Side-chain changes in an antibody Fv against a TusD homolog

The starting design is an antibody Fv modelled against a helix end and the neighbouring loops and strands of the sulfurtransferase TusD homolog from Aliivibrio fischeri. All structures and binding effects described here are computed predictions, not measurements.

Target sequence: MSLVYGLVVNGPAYGSQASRKAFQFAEAVLAQGHSIKKVFFYQEGVLNASSLILPANDEVDITKQWQELALRHDIELETCVAAALRRGVIGEEEASQHQLKQHNLAVGFQQAGLGGLATALLKFDRVVQF

Starting design: VH: QVQLQESGPGLVKPSETLSLTCTVSGFSIIGSRIHWVRQAPGKGLEWLGVISYNGLGYYNTPFTSRLTISVDTSKNQFSLKLSSVTAADTAVYYCARFNPDEGGHWGQGTLVTVSS VL: EIVLTQSPDFQSVTPKEKVTITCRASQSVGSSLHWYQQKPDQSPKLLIKHASTLESGIPSRFSGSGSGTDFTLTINSLEAEDAATYYCQQRYYLPYTFGQGTKLEIK

Folding the sequences together gives this model.
């Protein structure tokens, strides 16, 4: 039976294993025939969505991995808007609203509020945090 | 009702750019991805690439230098441009939606012939 | 790139017979394998999604099985209207890929 998952990623792209563990979990459940509708990046997890991350040559580019996974499996990548703005991860719409000339939210990620997330999570069969 | 409709010129000269538009309706464009697939006469299906509503895309390797896929959410349109065409690019071009929950929806396809 | 190899390329079949078409992937695609029917001058039509799930509106004589690398499409009692070309498609890895096709004709 195919289950619908939502993932919450609280840890940053690097300096923690949270994002890497979440990505490995995502690949495992997708290989088993389940689906993932949404990966929500919260707290330090919003740093996964920065287009300005420059990993070392021998490091995995986790932001690119999330982008490619989302295209492969029709997954929504969302960042908490408040957590992201507080940490300098800014989408084009939010930059305009705050009269900023720069934005760095990586293509394929969308800003969202916690209220919308809470409602969306009620629709998933499984929610897993990292 | 989900609908996808391809449009564009049926004849393109060699070395020029093939341009196609896929107009979509009957579903939310937000959260959607549109794929492009082609089929040369009498041949199999060839996946060209995908783009999401928010601009993230991926092109099949043989086409990375010639293919551009784009989206205009205000017009409910997805576009394909293939530059430097040759007779090998003659095909029926489809846009398609491959939602996990809804199966697949394909446009009717449009034949593009590359000829002098 | 995941190569999907279908077998057979062509088969001439008698109505009411059971038809089996196979699709083998060059590496595991889990259950992300889909089957299409295409008639001349038409768009492909989804028959089976996720290896074994019958698409709504498709006759129950069609079924799919398999996972990983080996997949099968079965038509349990062939009807004349089933003459068409059949394709498998994987949607687990980018680029998405299709099998080369299997053409079924009625004897």
């Amino acid at each position: 039976m195919s289950l619908v998952y939502g993932l919450v990623v609280n840890g940053p792209a690097y300096g923690s294993q949270a994002s890497r563990k979440a990505f490995q979990f995502a690949e495992a459940v997708l290989a088993q025939g389940h689906s993932i509708k949404k990966v929500f990046f919260y707290q330090e997890g919003v740093l996964n969505a920065s287009s300005l991350i420059l990993p070392a040559n021998d490091e995995v580019d986790i932001t690119k991995q999330w982008q490619e996974l989302a295209l492969r499996h029709d997954i929504e990548l969302e960042t908490c808007v408040a957590a992201a703005l507080r940490r300098g991860v800014i989408g084009e719409e939010e930059a305009s609203q705050h009269q900023l000339k720069q934005h760095n939210l990586a293509v394929g990620f969308q800003q969202a509020g916690l209220g919308g997330l809470a409602t969306a999570l009620l629709k998933f069969d499984r929610v897993v945090q990292f | 009702q989900v609908q996808l409709q391809e449009s564009g010129p049926g004849l393109v000269k060699p070395s020029e750019t093939l341009s196609l538009t896929c107009t979509v309706s009957g579903f939310s464009i937000i959260g959607s991805r549109i794929h492009w697939v082609r089929q040369a006469p009498g041949k199999g299906l060839e996946w060209l690439g995908v783009i999401s509503y928010n601009g993230l895309g991926y092109y099949n390797t043989p086409f990375t230098s010639r293919l551009t896929i784009s989206v205009d959410t205000s017009k409910n349109q997805f576009s394909l441009k293939l530059s430097s065409v040759t007779a090998a690019d003659t095909a029926v071009y489809y846009c398609a939606r491959f939602n996990p929950d809804e199966g697949g929806h394909w446009g009717q396809g449009t034949l593009v012939t590359v000829s002098s | 790139e995941i190569v999907l190899t279908q077998s057979p390329d062509f088969q001439s079949v008698t109505p009411k017979e059971k038809v089996t078409i196979t699709c083998r992937a060059s590496q595991s695609v889990g259950s992300s394998l889909h089957w299409y029917q295409q008639k001349p001058d038409q768009s492909p039509k989804l028959l089976i999604k996720h290896a074994s799930t019958l698409e709504s509106g498709i006759p129950s004589r069609f079924s799919g099985s398999g996972s990983g690398t080996d997949f099968t499409l079965t038509i349990n009692s062939l009807e004349a209207e089933d003459a068409a070309t059949y394709y498998c498609q994987q949607r687990y890895y980018l680029p998405y890929t299709f099998g080369q096709g299997t053409k079924l004709e009625i004897k």

Numbering is sequential along each chain. Binder residues always carry VH or VL; unlabelled residues belong to the target.

VH L56 and VL L94 both rest on L71, while VL Y92 and VL Y96 hydrogen-bond to the backbone of R72. Beside them, VH R33 forms salt bridges with D74 and E76, and VH N54 bonds to the backbone of G108. This design is the first running best, and each trial modifies the running best of the moment.

Q: What does VH G57->A do, where the glycine only grazes L71?

A: It is expected to hurt. Alanine adds no real contact, and VH R33 settles against L71 while losing its bridge to E76. The loop may need glycine's backbone freedom.

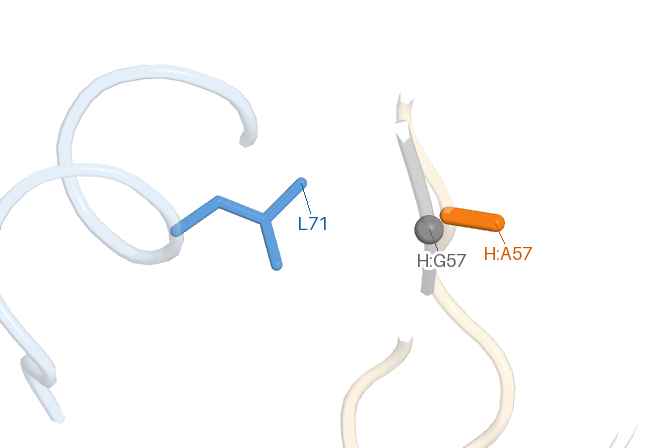
VH G57->A near L71, with the old residue gray, the new one orange and target residues blue. In every panel, a dashed line is a polar contact in that particular model; the description keeps to bonds found in a majority of the models.

Q: VH Y53 lies against E76 and Q110 and hydrogen-bonds to both. How does VH Y53->V fare?

A: This change is expected to hurt. Valine makes no lasting contact, probably because it lacks tyrosine's reach and hydroxyl, and VH R33 lets go of I75 and E76.

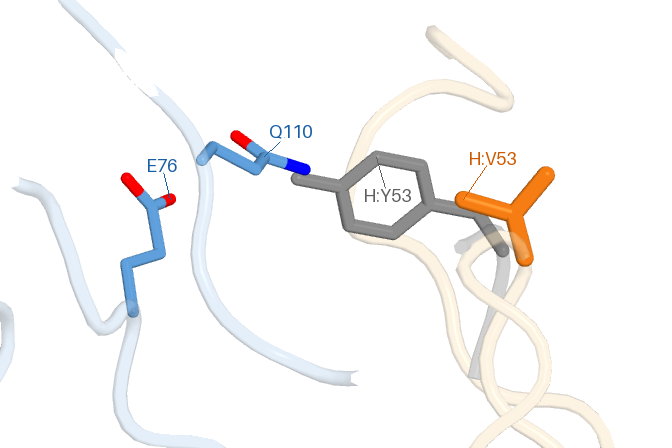
VH Y53->V, shown with E76 and Q110.

Q: What about VH N99->S/VL Y92->R? The asparagine brushes D74; the tyrosine covers L30, A31 and H73, and its backbone bonds to R72 and H73.

A: Together they are expected to hurt greatly. No reliable binding pose emerges, and this trial alone cannot divide the blame.

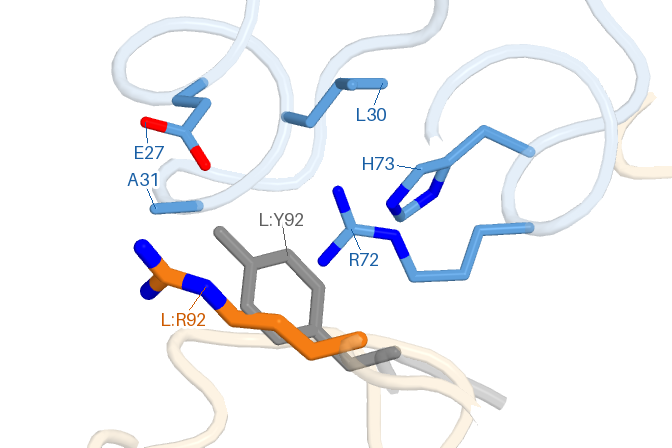
VL Y92->R, shown with E27, L30, A31, R72 and H73.

Q: VH L56 nestles among Q67, L71, V107 and G108. What follows from VH L56->I?

A: It is expected to hurt badly, and the Fv's placement becomes uncertain. Isoleucine branches closer to the backbone than leucine, which may suit this site poorly.

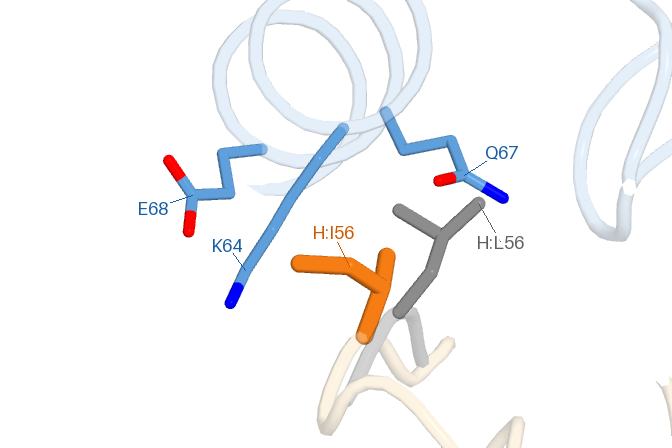
VH L56->I near K64, Q67 and E68, with the old binder laid onto the new pose.

Q: VH D101 forms a salt bridge with K37. What does VH D101->Y bring?

A: The swap is expected to hurt severely. There is no dependable pose to inspect, but lost charge pairing and added bulk are plausible causes.

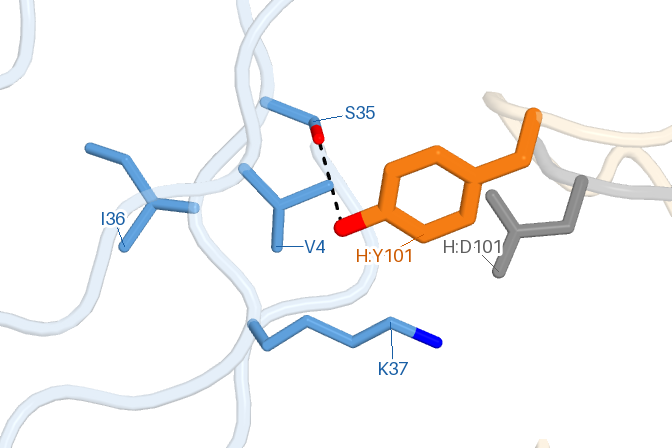
VH D101->Y, shown with V4, S35, I36 and K37.

Q: How does VL Y92->R do alone, replacing the ring that covers L30, A31 and H73?

A: It is expected to hurt greatly, so it can do that damage without the VH N99 change. The pose is too uncertain for contacts to explain why.

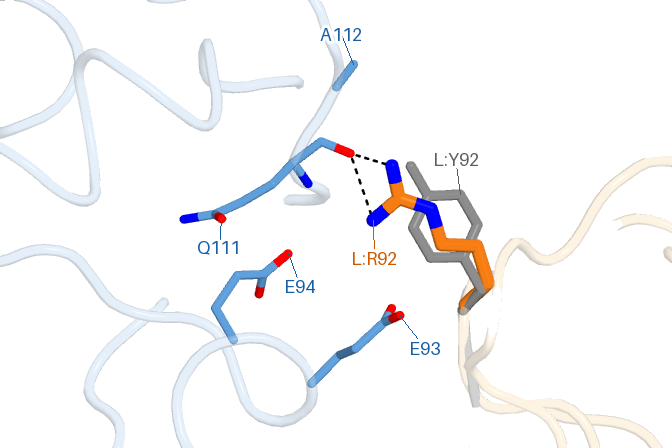
VL Y92->R near E93, E94, Q111 and A112, with the old binder laid onto the new pose.

Q: VL Y96 hydrogen-bonds to the backbone of R72. What happens with VL Y96->F?

A: This is expected to help greatly, and it becomes the running best. Phenylalanine lies against R72, VH R33 gains contact with L71, and VL L94 reaches E68. Despite its hydrogen bond, the hydroxyl may have kept the surfaces from settling together.

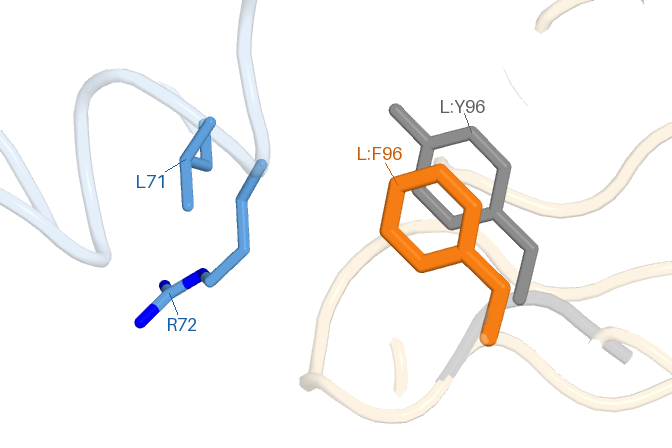
VL Y96->F beside L71 and R72.

Q: VL G30 sits just within reach of A31. What comes of VL G30->L?

A: Little difference is expected, and glycine stays. Leucine meets A31, but VH R33 loses both salt bridges, perhaps cancelling the gain.

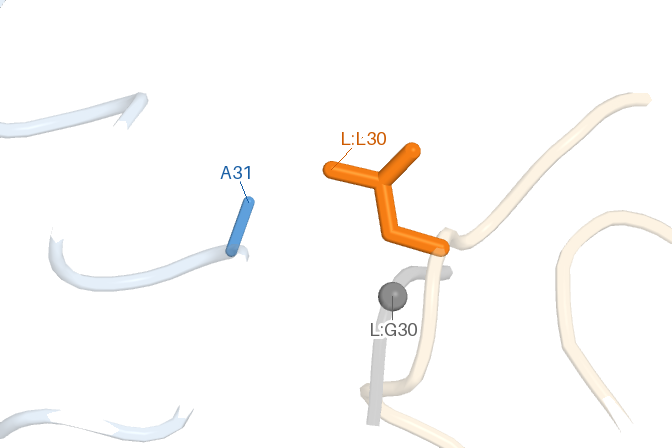
VL G30->L beside A31.

Q: With VL F96 in place, VL Y92 touches A31 and H73 and hydrogen-bonds with E27 and R72. What does VL Y92->R do now?

A: It is expected to be neutral and is not kept. Arginine forms a salt bridge with E27 but sits near the positive R72, a likely trade-off. The same change can evidently fare very differently in another background.

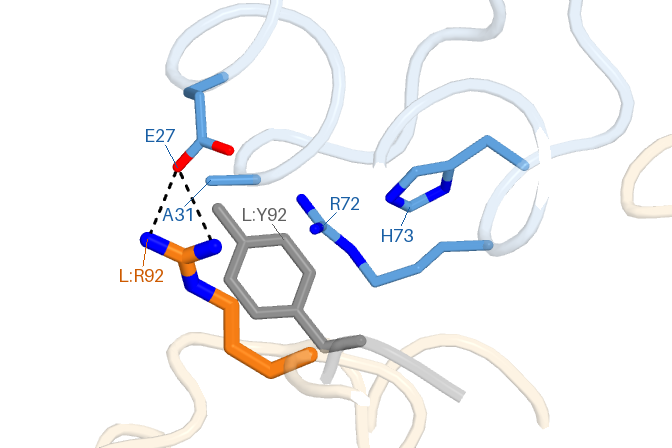
VL Y92->R, shown with E27, A31, R72 and H73.

Q: And VH L56->I in this background, where leucine still meets Q67, L71, V107 and G108?

A: Again it is expected to hurt badly. Isoleucine touches the same residues, so its partners alone do not explain the result. VH R33 and VL Y92 lose contacts, suggesting that the altered shape shifts the wider fit.

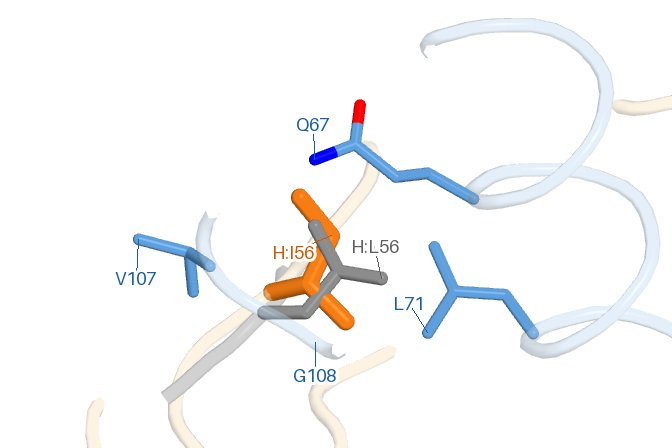
VH L56->I among Q67, L71, V107 and G108.

Q: VH R33 touches L71, pairs with D74 and E76, and bonds to the I75 backbone. What is the effect of VH R33->F?

A: It is expected neither to help nor to hurt, so the running best stands. The ring spreads over A70, L71, D74 and I75, while VH H35 and VH N99 bond to D74. These contacts may offset the lost salt bridges.

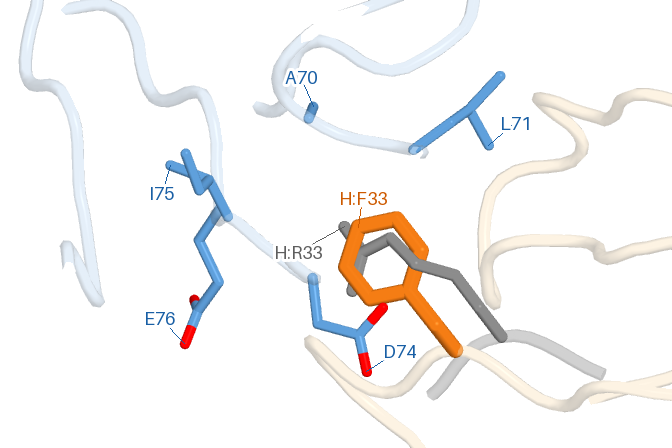
VH R33->F, shown with A70, L71, D74, I75 and E76.

Q: VL F96 rests on R72. How does VL F96->Q compare?

A: No real shift is expected, and phenylalanine stays. Glutamine holds no steady contact, suggesting that the earlier gain owes more to removing tyrosine than to phenylalanine's packing.

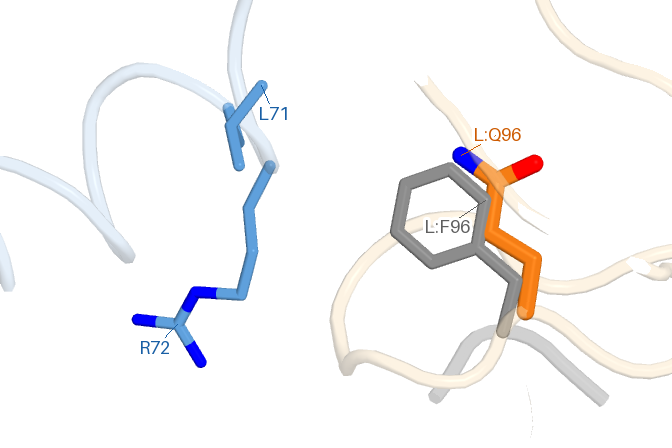
VL F96->Q beside L71 and R72.

Q: VH P100 leans on D74. What about VH P100->K?

A: The expected effect is negligible, and the change is dropped. Lysine bonds to the backbone of H34, but losses at VH R33 and VL Y92 may balance that.

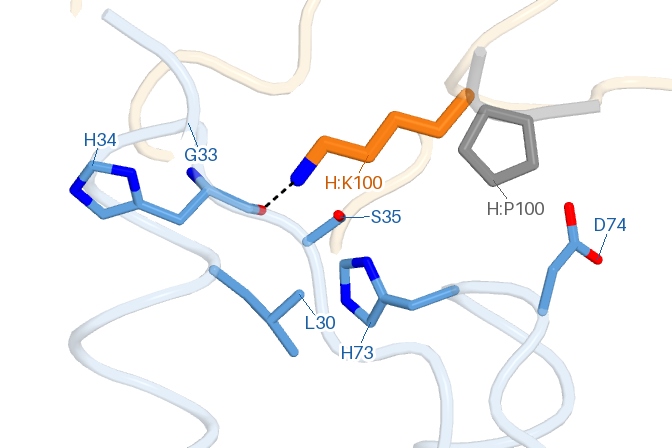
VH P100->K, shown with H34, H73, D74 and nearby target residues.

Q: What does VH P100->S/VL Y92->R do, replacing the proline on D74 and the tyrosine on A31 and H73?

A: The pair is expected to help and joins the running best. Serine has no lasting target contact, while arginine again pairs with E27 near R72. Since arginine alone is neutral here, serine seems to contribute, perhaps by relaxing its loop, though it may need its partner.

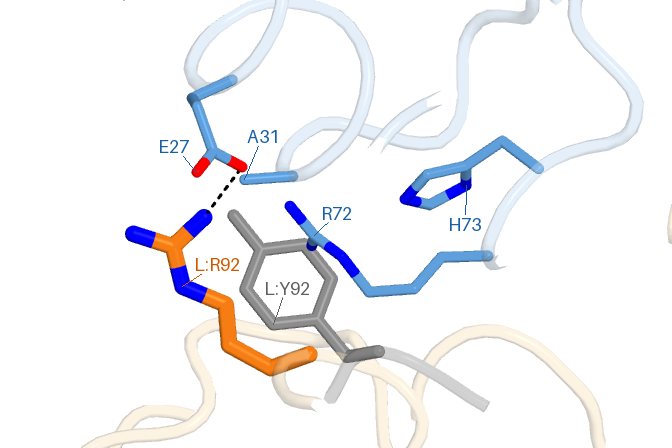
VL Y92->R among E27, A31, R72 and H73.

Q: VH H35 makes only glancing contact with L71. How does VH H35->Y turn out?

A: It is expected to hurt. Tyrosine finds no stable partner, and VH R33 trades bonds to A70, I75 and E76 for ones to L71 and H73. The larger ring may displace its neighbour.

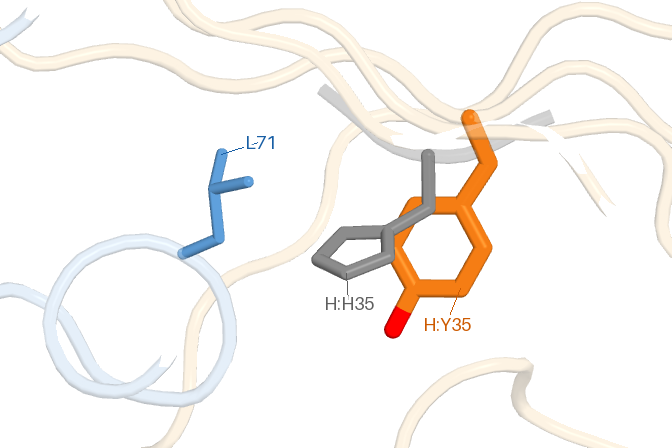
VH H35->Y near L71.

Q: VH F98 skims D74. What results from VH F98->D?

A: This is expected to hurt. Aspartate also hardly reaches D74, and VH R33 again loses its bonds to A70, I75 and E76. The ring may support the binder's loops, and an acid near D74 may be unwelcome.

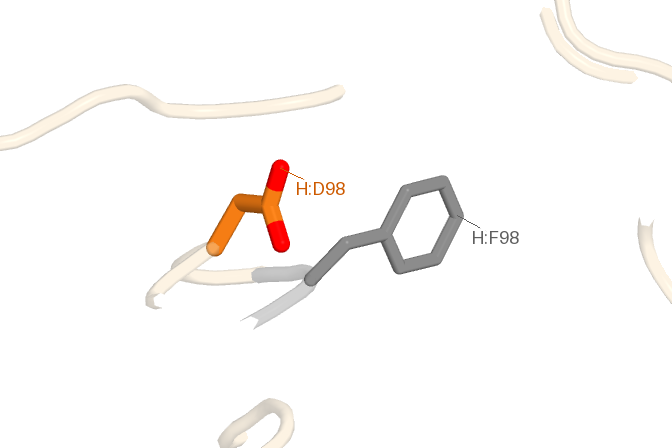
VH F98->D, with no target residue close enough to draw.

Q: VH Y53 now bonds to E76 and lies against it and Q110. What does VH Y53->R do?

A: It is expected to hurt greatly. Despite its opposite charge, arginine does not hold E76, and VH N54 loses G108. As with valine, losing the ring may unsettle this loop.

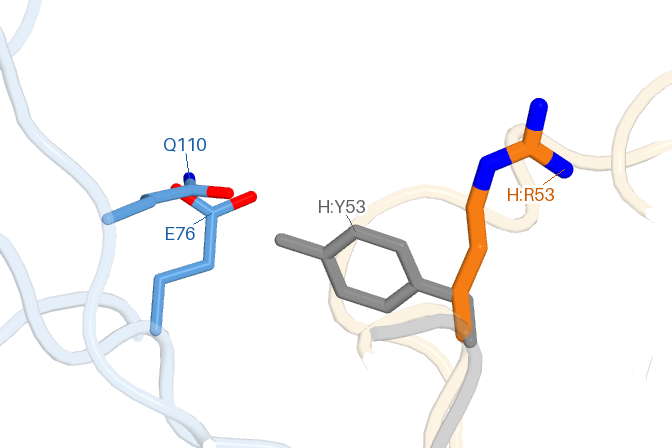
VH Y53->R, shown with E76 and Q110.

Q: VH R33 now touches L71 and D74, pairs with E76, and bonds to the A70 and I75 backbones. What about VH R33->T?

A: It is expected to help and is carried forward. Threonine keeps the L71 and D74 contacts and hydrogen-bonds to D74 through both side chain and backbone. This compact arrangement may cost less to hold still than a long arginine, outweighing the lost contacts of VH Y53 with E76 and VH Y58 with E68.

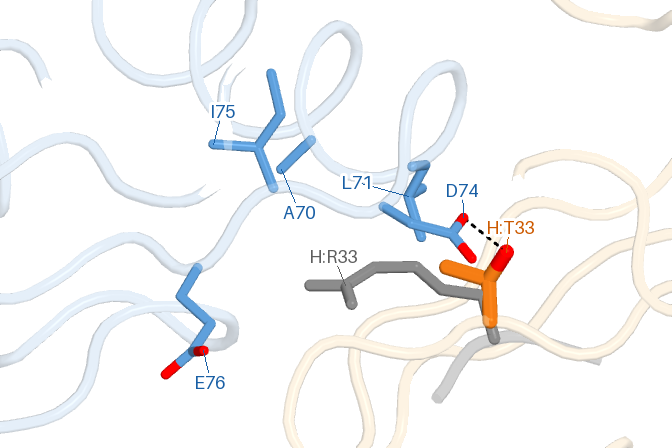
VH R33->T, shown with A70, L71, D74, I75 and E76.

The best design overall carries VH R33->T/VH P100->S/VL Y92->R/VL Y96->F. It has a confidently modelled interface and is predicted to bind far better than the start.

Final design: VH: QVQLQESGPGLVKPSETLSLTCTVSGFSIIGSTIHWVRQAPGKGLEWLGVISYNGLGYYNTPFTSRLTISVDTSKNQFSLKLSSVTAADTAVYYCARFNSDEGGHWGQGTLVTVSS VL: EIVLTQSPDFQSVTPKEKVTITCRASQSVGSSLHWYQQKPDQSPKLLIKHASTLESGIPSRFSGSGSGTDFTLTINSLEAEDAATYYCQQRRYLPFTFGQGTKLEIK

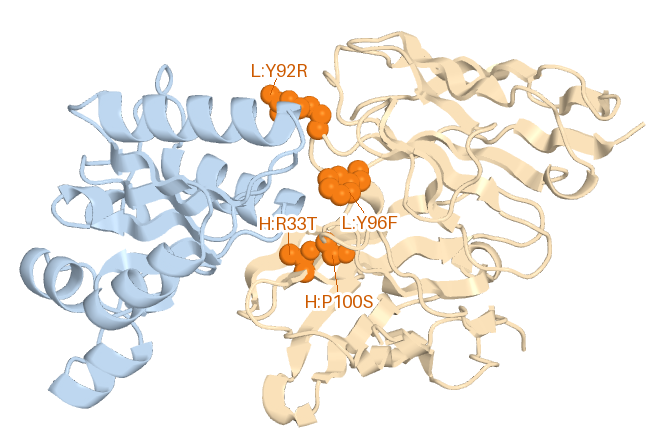
The final complex, with the target pale blue, the binder pale orange and side chains that differ from the start as orange spheres.

For this target, the predictions favor nonpolar cover around L71 from VH V50, VH L56 and VL L94, with leucine strongly preferred to isoleucine at VH 56. Short polar side chains surround that patch: VH T33 bonds to D74, VH N54 to the G108 backbone and VH N99 to the R72 backbone. At VL 96, phenylalanine is favored over tyrosine, and glutamine does about as well. Arginine at VL 92 pairs with E27, but comes out ahead only alongside VL F96 and VH S100.

The predictions disfavor added bulk at VH G57 and VH H35, an acid at VH F98, and tyrosine at VH D101. They also favor tyrosine over valine or arginine at VH 53, though those comparisons come from designs that still have VH R33.